Scientist: The target is a MarR family transcriptional regulator from the Asgard group: MFAGILRSLPPSANFVFYVLDRLGPLPRHRLLDETNLPDRTLGYALEALLKMGLVTKMLDEKDARIRIYDIPSPIIIQA

Our starting nanobody, numbered sequentially, is: QVQLVESGGGLVQAGGSLRLSCAASGFTHKITAYWWYRQAPGKEREWVAAIIVDPGSTWYADSVKGRFTISRDNAKNTVYLQMNSLKPEDTAVYYCNVVVVDEYNFTEHYWGQGTQVTVSA

Modelled complex:
Amino acid sequence: MFAGILRSLPPSANFVFYVLDRLGPLPRHRLLDETNLPDRTLGYALEALLKMGLVTKMLDEKDARIRIYDIPSPIIIQA
Amino acid sequence: QVQLVESGGGLVQAGGSLRLSCAASGFTHKITAYWWYRQAPGKEREWVAAIIVDPGSTWYADSVKGRFTISRDNAKNTVYLQMNSLKPEDTAVYYCNVVVVDEYNFTEHYWGQGTQVTVSA
Repeated sequence: MFAGILRSLPPSANFVFYVLDRLGPLPRHRLLDETNLPDRTLGYALEALLKMGLVTKMLDEKDARIRIYDIPSPIIIQA
Repeated sequence: QVQLVESGGGLVQAGGSLRLSCAASGFTHKITAYWWYRQAPGKEREWVAAIIVDPGSTWYADSVKGRFTISRDNAKNTVYLQMNSLKPEDTAVYYCNVVVVDEYNFTEHYWGQGTQVTVSA
């Protein structure tokens, strides 16, 4: 569905989206572990996804220093 | 207060054209992208077109490529969907969706109420 949009973004953004699509919401440190991306590269990927609204960022309810990333599902309806 | 107002829907015969508008007001954070979605009776909502404000790139669902054009007014927070060569299967409620990102990269989606498009054979 979003393949054309993801291809026009950095390749790392496509991979991060894929990981979140398969694993569900993840904190940033888990995204680093699951993607094996450099920290700065993950940051650029997330920024691209956030600007398009393909991913959202939330605070962890137990520890507000932790950022949780998720695909809003369906991005459009359940918000 | 944030508001999104869709307009331009209506009844049109197959082969005709409509221009939808979505005017955004009351936003205090940066709008980064606009989307158009549609939902036909008994079907799931589907995306139709998207535009990212910077650099202005656009995307279309395969079902509308070559017939629909998304655009925005640089001076206004308004996005448009030009719909040409309309078909009965384009009949749906069309919704705009606005993506807003704050300075901390928290993202929010805002939805309009929708505008009905009906295409008769």

Every structure and binding effect here is a model's prediction, with no experiment behind it.

What happens with I52->D, V101->I and T107->R? In CDR2, I52 rests against target M52. In CDR3, V101 grazes target L50 and K51, and T107 hydrogen-bonds to the L50 backbone.

Colleague: The variant ranks far worse, with no reliable pose. A charge against methionine or a long arginine in threonine's place could be responsible.

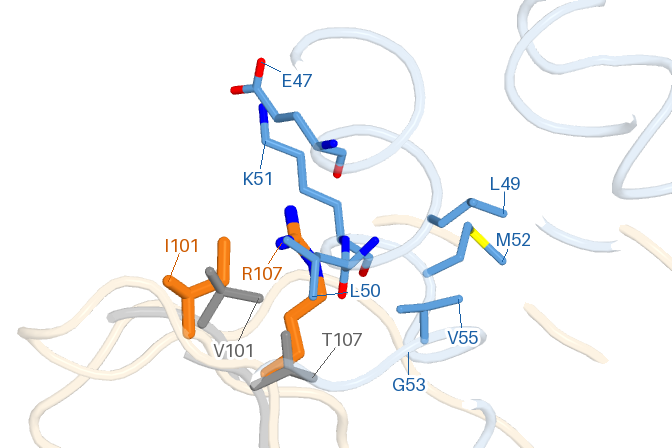
T107->R and V101->I, overlaid on the earlier pose near target L50, K51 and M52, with old side chains gray, new ones orange and target residues blue. Only one of the repeated predictions is pictured each time, with dashes for its possible hydrogen bonds; the discussion ignores those that don't recur across predictions.

Scientist: What about T32->I, W35->F and F106->Y? In CDR1, T32 hydrogen-bonds to target K51's backbone, while W35 touches target F2, I5, M52 and L54 and bonds to M52's backbone. CDR3's F106 covers target K57, M58, L59 and R67.

Colleague: Predicted affinity decreases sharply, and the model cannot place the binder confidently. Both CDR1 mutations remove side-chain hydrogen-bond donors, which may matter more than preserving hydrophobic character.

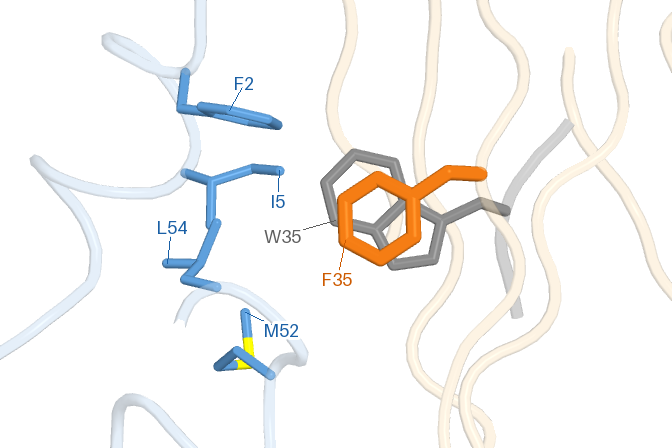
W35->F beside target F2, I5, M52 and L54.

Scientist: And V99->E with Y104->R in CDR3? V99 contacts target M52 and G53, and Y104's backbone bonds to target K57.

Colleague: That ranks worse. The binder docks differently, with E99 brushing target S12 and T41, and R104 brushing R40. Glutamate probably suits valine's nonpolar site poorly.

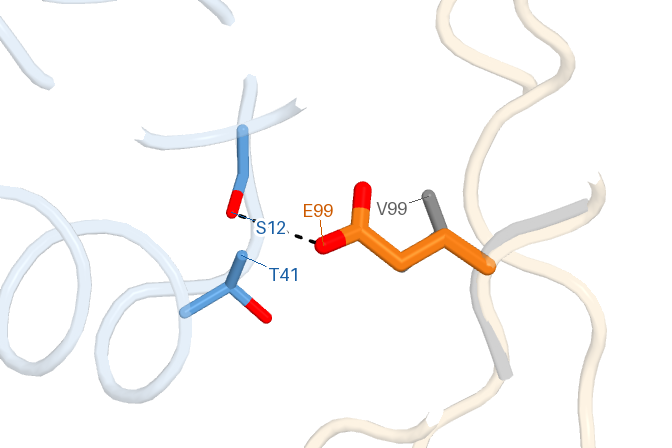
V99->E near target S12 and T41, with the old binder overlaid on the new pose.

Scientist: Suppose we make V101->L and T107->L, replacing the light contact with target L50 and K51 and the bond to L50's backbone.

Colleague: It ranks far worse, without a trustworthy pose. Leucine cannot supply threonine's side-chain hydrogen bond, which is one possible cause.

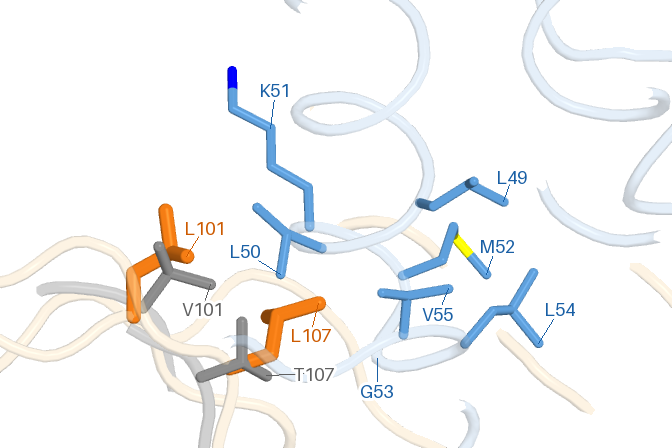
T107->L and V101->L, overlaid on the earlier pose near target L50, K51 and V55.

Scientist: How about Y104->V and N105->P? Y104 has that backbone bond to target K57, and N105 skims target L50 and K57.

Colleague: Predicted affinity decreases. V104 meets target L59, P105 has no lasting contact, and binder T107 shifts its bond from target L50 to T56. Proline may constrain the loop unfavorably.

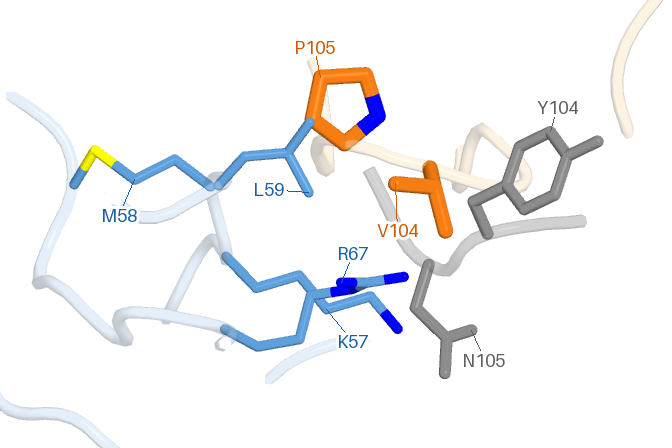
Y104->V and N105->P near target K57 and L59, with the old binder overlaid on the new pose.

Scientist: Take A50->V and S57->K in CDR2, plus V101->L. A50 only grazes target M52, S57 has no consistent partner, and V101 lightly touches target L50 and K51.

Colleague: This ranks better and becomes the template, the design we build on. V50 packs against target M52 and L101 against L50 and K51, while binder K57 brushes target S8. Binder T107 trades its L50 bond for contact with target T56. Fuller packing on the helix plausibly helps, and L101's acceptance here casts suspicion on T107->L earlier.

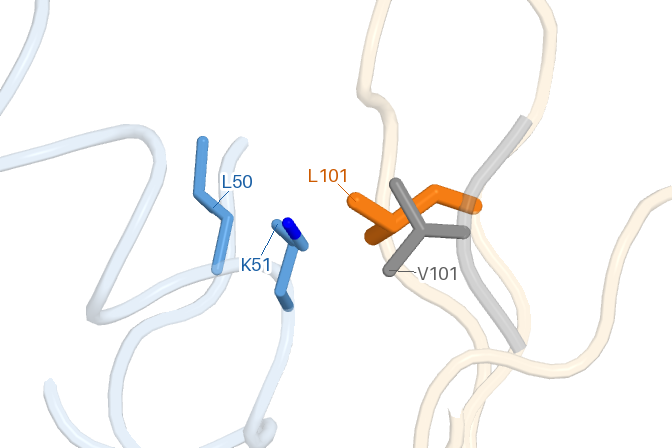
V101->L beside target L50 and K51.

Scientist: What of W59->R, Y104->Q and N105->T? CDR2's W59 lies against target I5 and M52 and hydrogen-bonds to S8. Y104 bonds to target K57, and N105 skims target E47, L50 and K57.

Colleague: Predicted affinity decreases steeply. R59 retains target I5 and S8 but loses M52, Q104 loses the backbone bond, and T105 just brushes target K57. Binder W35 and W47 both lose target F2. A new salt bridge from binder D62 to target R7 seems unable to offset the weakened hydrophobic cluster.

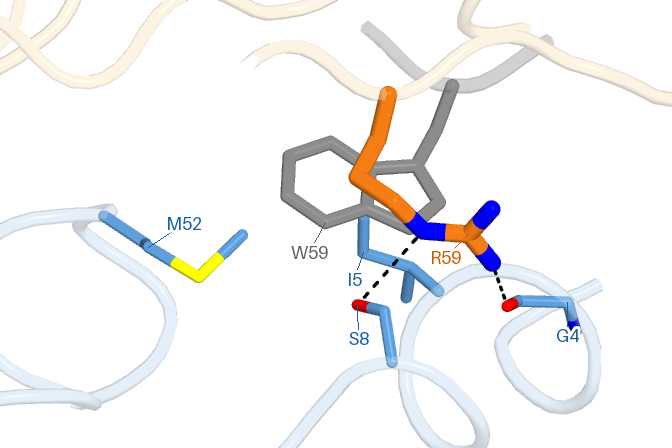
W59->R beside target I5, S8 and M52.

Scientist: Consider I52->L and Y104->D, where I52 touches target M52 and Y104 makes the backbone bond to target K57.

Colleague: Predicted affinity increases, and both mutations join the template. L52 reaches target K51 as well as M52, and D104 keeps the bond. Leucine's shape may fit the helix better, and aspartate may suit the basic surroundings, though no salt bridge appears.

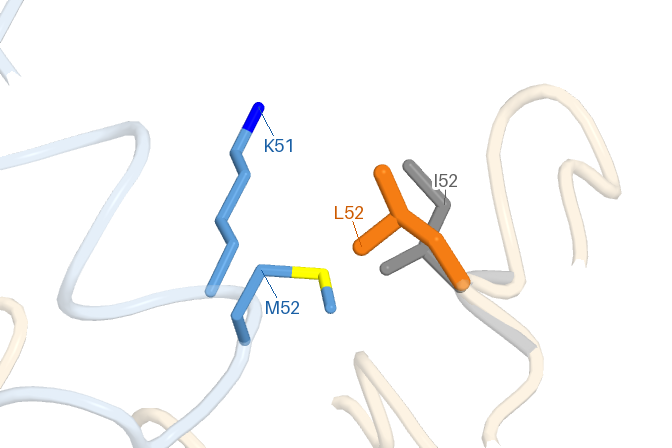
I52->L beside target K51 and M52.

Scientist: And N105->Y, F106->L and T107->W? N105 skims target E47, L50 and K57, F106 spans target K57 to L59 and R67, and T107 touches target T56.

Colleague: The variant ranks worse. W107 contacts target L50, K51 and K57, and Y105 takes over D104's backbone bond to K57. However, L106 retains only target K57, and binder L101 loses its packing. The bulky tryptophan may displace its neighbor on the helix.

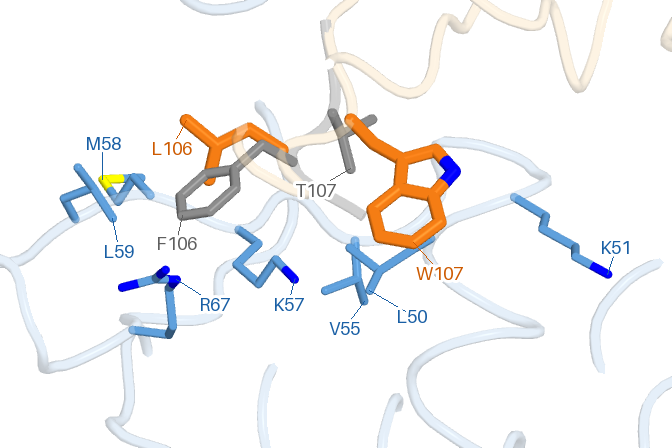
T107->W and F106->L near target L50, K51, K57 and L59.

Scientist: What do L101->Y, F106->Q and H109->S do? L101 sits on target L50 and K51, F106 covers the strand around target M58, and CDR3's H109 touches target G53 and bonds to its backbone.

Colleague: Predicted affinity is essentially unchanged, so the template stays. Y101 keeps the helix contacts, Q106 touches target M58 and L59 and bonds to L59's backbone, and S109 disengages. The backbone bonding to target K57 passes from binder D104 to E103 and N105. Gains and losses may cancel.

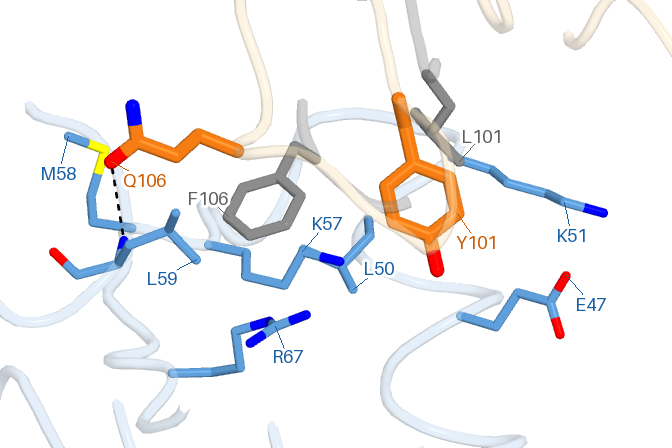
F106->Q and L101->Y near target L50, K51, M58 and L59.

Scientist: Then W59->Y, L101->E and T107->S? W59 contacts target I5, S8 and M52, L101 contacts L50 and K51, and T107 contacts T56.

Colleague: That ranks far worse. Y59 still packs but lacks the bond to target S8, E101 loses its contacts, and binder A33 and V50 lose target M52. S107 bonds to target L50 and T56, which apparently cannot repay the lost nonpolar packing.

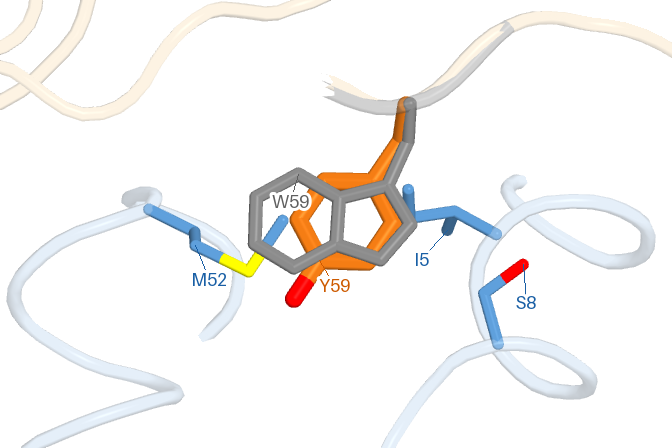
W59->Y near target I5, S8 and M52, with the old binder overlaid on the new pose.

Scientist: How do T32->V, A33->V and N105->D fare? T32 bonds to target K51's backbone, neighboring A33 touches target M52, and N105 skims target E47, L50 and K57.

Colleague: There is a large decrease in predicted affinity. The valines keep contact with target K51 and M52, and D105 remains peripheral, but the K51 bond disappears and binder V99 loses M52. Valine mimics threonine's shape without its hydroxyl, a plausible cost.

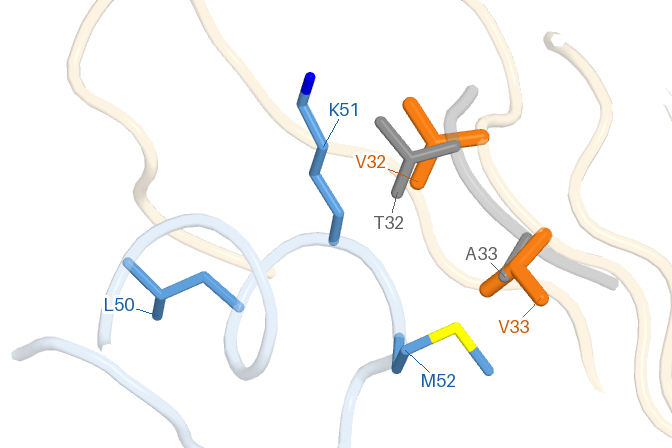
A33->V and T32->V beside target L50, K51 and M52.

Scientist: What about A33->S, K57->D and N105->L? A33 touches target M52, binder K57 brushes target S8, and N105 lies loosely by target L50.

Colleague: It ranks far worse, and the pose shifts. L105 packs against target L50, but S33 only grazes M52 and G53, and D57 grazes I5. Binder T32 loses target K51 and W35 loses I5, so dislodging CDR1 may be the problem.

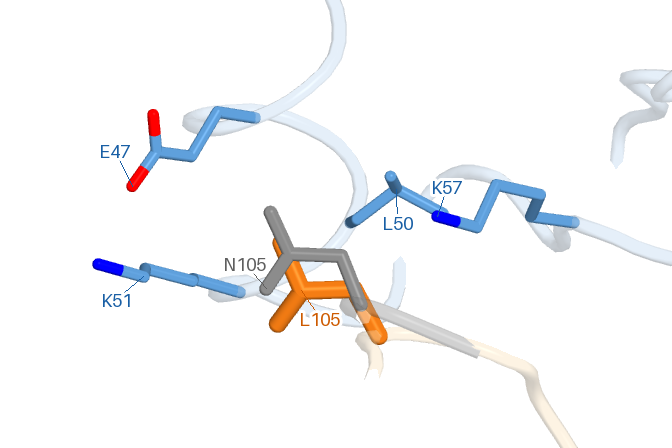
N105->L near target E47, L50, K51 and K57.

Scientist: Suppose we pair A33->F with L52->W. Both old residues touch target M52, and L52 also touches K51.

Colleague: Predicted affinity decreases greatly, and no dependable pose emerges. Two large rings probably crowd the same methionine.

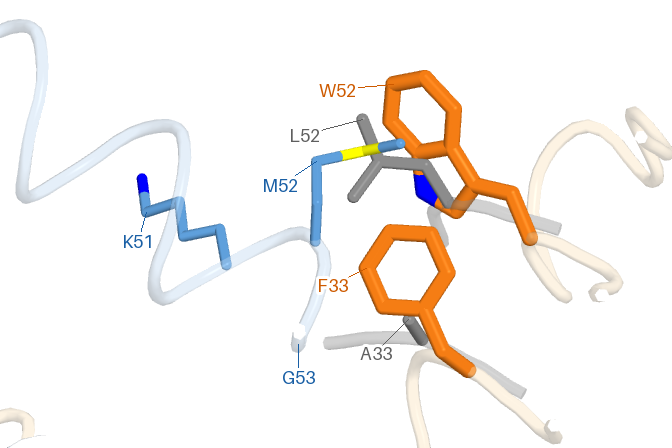
A33->F and L52->W near target K51, M52 and G53.

Scientist: And L52->W with N105->L, replacing the leucine on target K51 and M52 and the asparagine skimming L50?

Colleague: This also ranks far worse. Yet W52 adds target L9 and A48 to its partners, and L105 packs against L50. The contacts don't explain the drop.

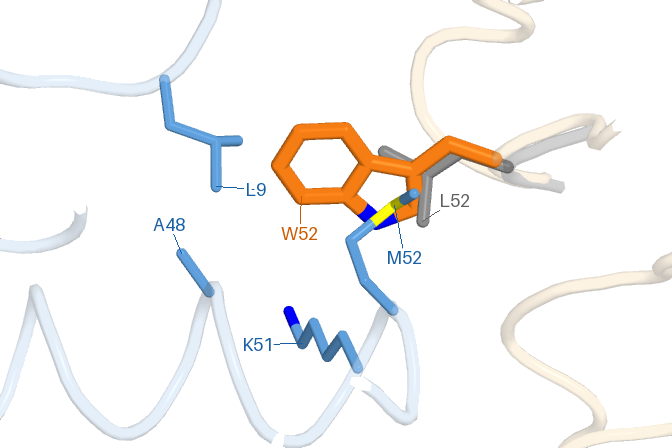
L52->W among target L9, A48, K51 and M52.

Scientist: What follows from A33->G, D104->E and T107->I? A33 touches target M52, D104's backbone bonds to target K57, and T107 touches target T56.

Colleague: The variant ranks far worse and has no convincing pose. Glycine may loosen CDR1, and isoleucine removes a polar group near the target's backbone, but their effects cannot be separated.

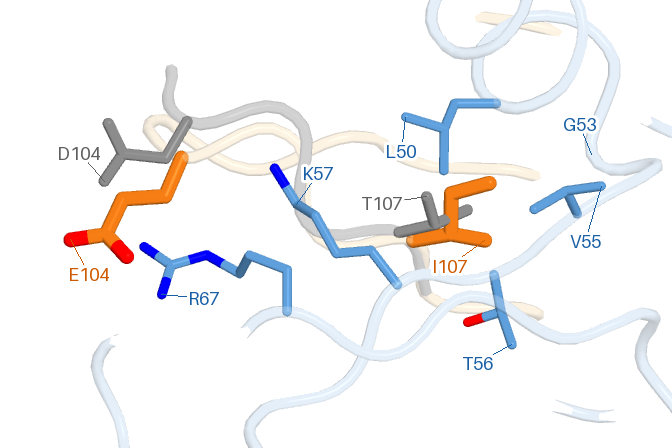
T107->I and D104->E near target L50, T56 and K57.

Scientist: How about L101->V, N105->G and T107->N? L101 rests on target L50 and K51, N105 skims E47, L50 and K57, and T107 touches T56.

Colleague: Predicted affinity increases, making this the template. N107 packs against target L50 and hydrogen-bonds to the backbones of L50 and V55. V101 and G105 make only light contact, and binder A33 loses target M52. The amide's two bonds may outweigh the lost packing, perhaps helped by glycine's flexibility.

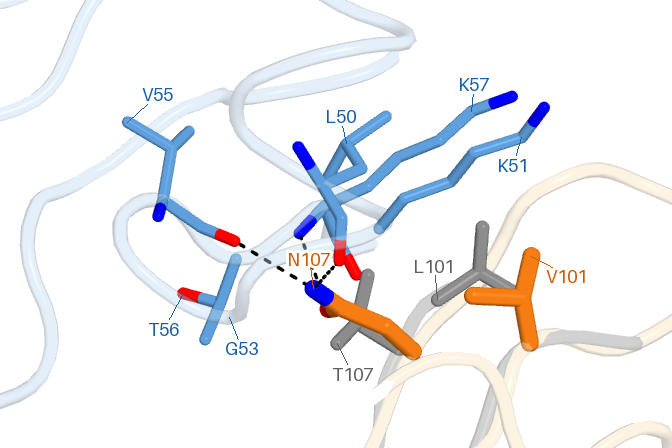
T107->N and L101->V near target L50, K51 and V55.

Scientist: Which design is best overall?

Colleague: That one, which ranks far better than the start and has a confidently predicted interface. It carries A50->V, I52->L, S57->K, Y104->D, N105->G and T107->N, with position 101 back to valine: QVQLVESGGGLVQAGGSLRLSCAASGFTHKITAYWWYRQAPGKEREWVAVILVDPGKTWYADSVKGRFTISRDNAKNTVYLQMNSLKPEDTAVYYCNVVVVDEDGFNEHYWGQGTQVTVSA

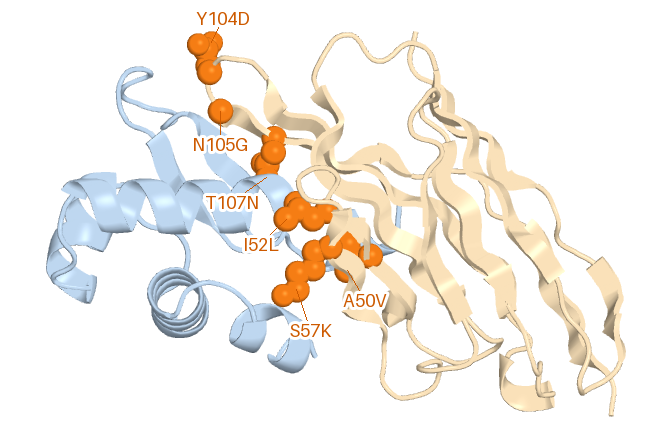
The whole final complex, with the target pale blue, the binder pale orange and side chains that differ from the start as orange spheres.

Scientist: So what does this target want from a binder?

Colleague: The predictions favor hydrophobic cover over target M52 and the nearby F2 and I5. Binder W35, W47 and W59 supply large rings, while V50, L52 and V99 supply moderate aliphatic side chains. They also favor hydrogen bonds to the target's exposed backbone: binder T32 to K51, W35 to M52, H109 to G53, and N107 to L50 and V55. Along the target's strand, binder D104 holds a backbone bond and F106 provides broad packing, though glutamine there with serine at 109 is tolerated in one combination.

Mutations always come in groups, so individual preferences remain inferences. Still, the predictions argue for keeping alanine at binder position 33 and a hydroxyl at 32, and for avoiding acids at 52, 99 and 101, tryptophan at 52, and bulky or purely hydrophobic side chains at 107.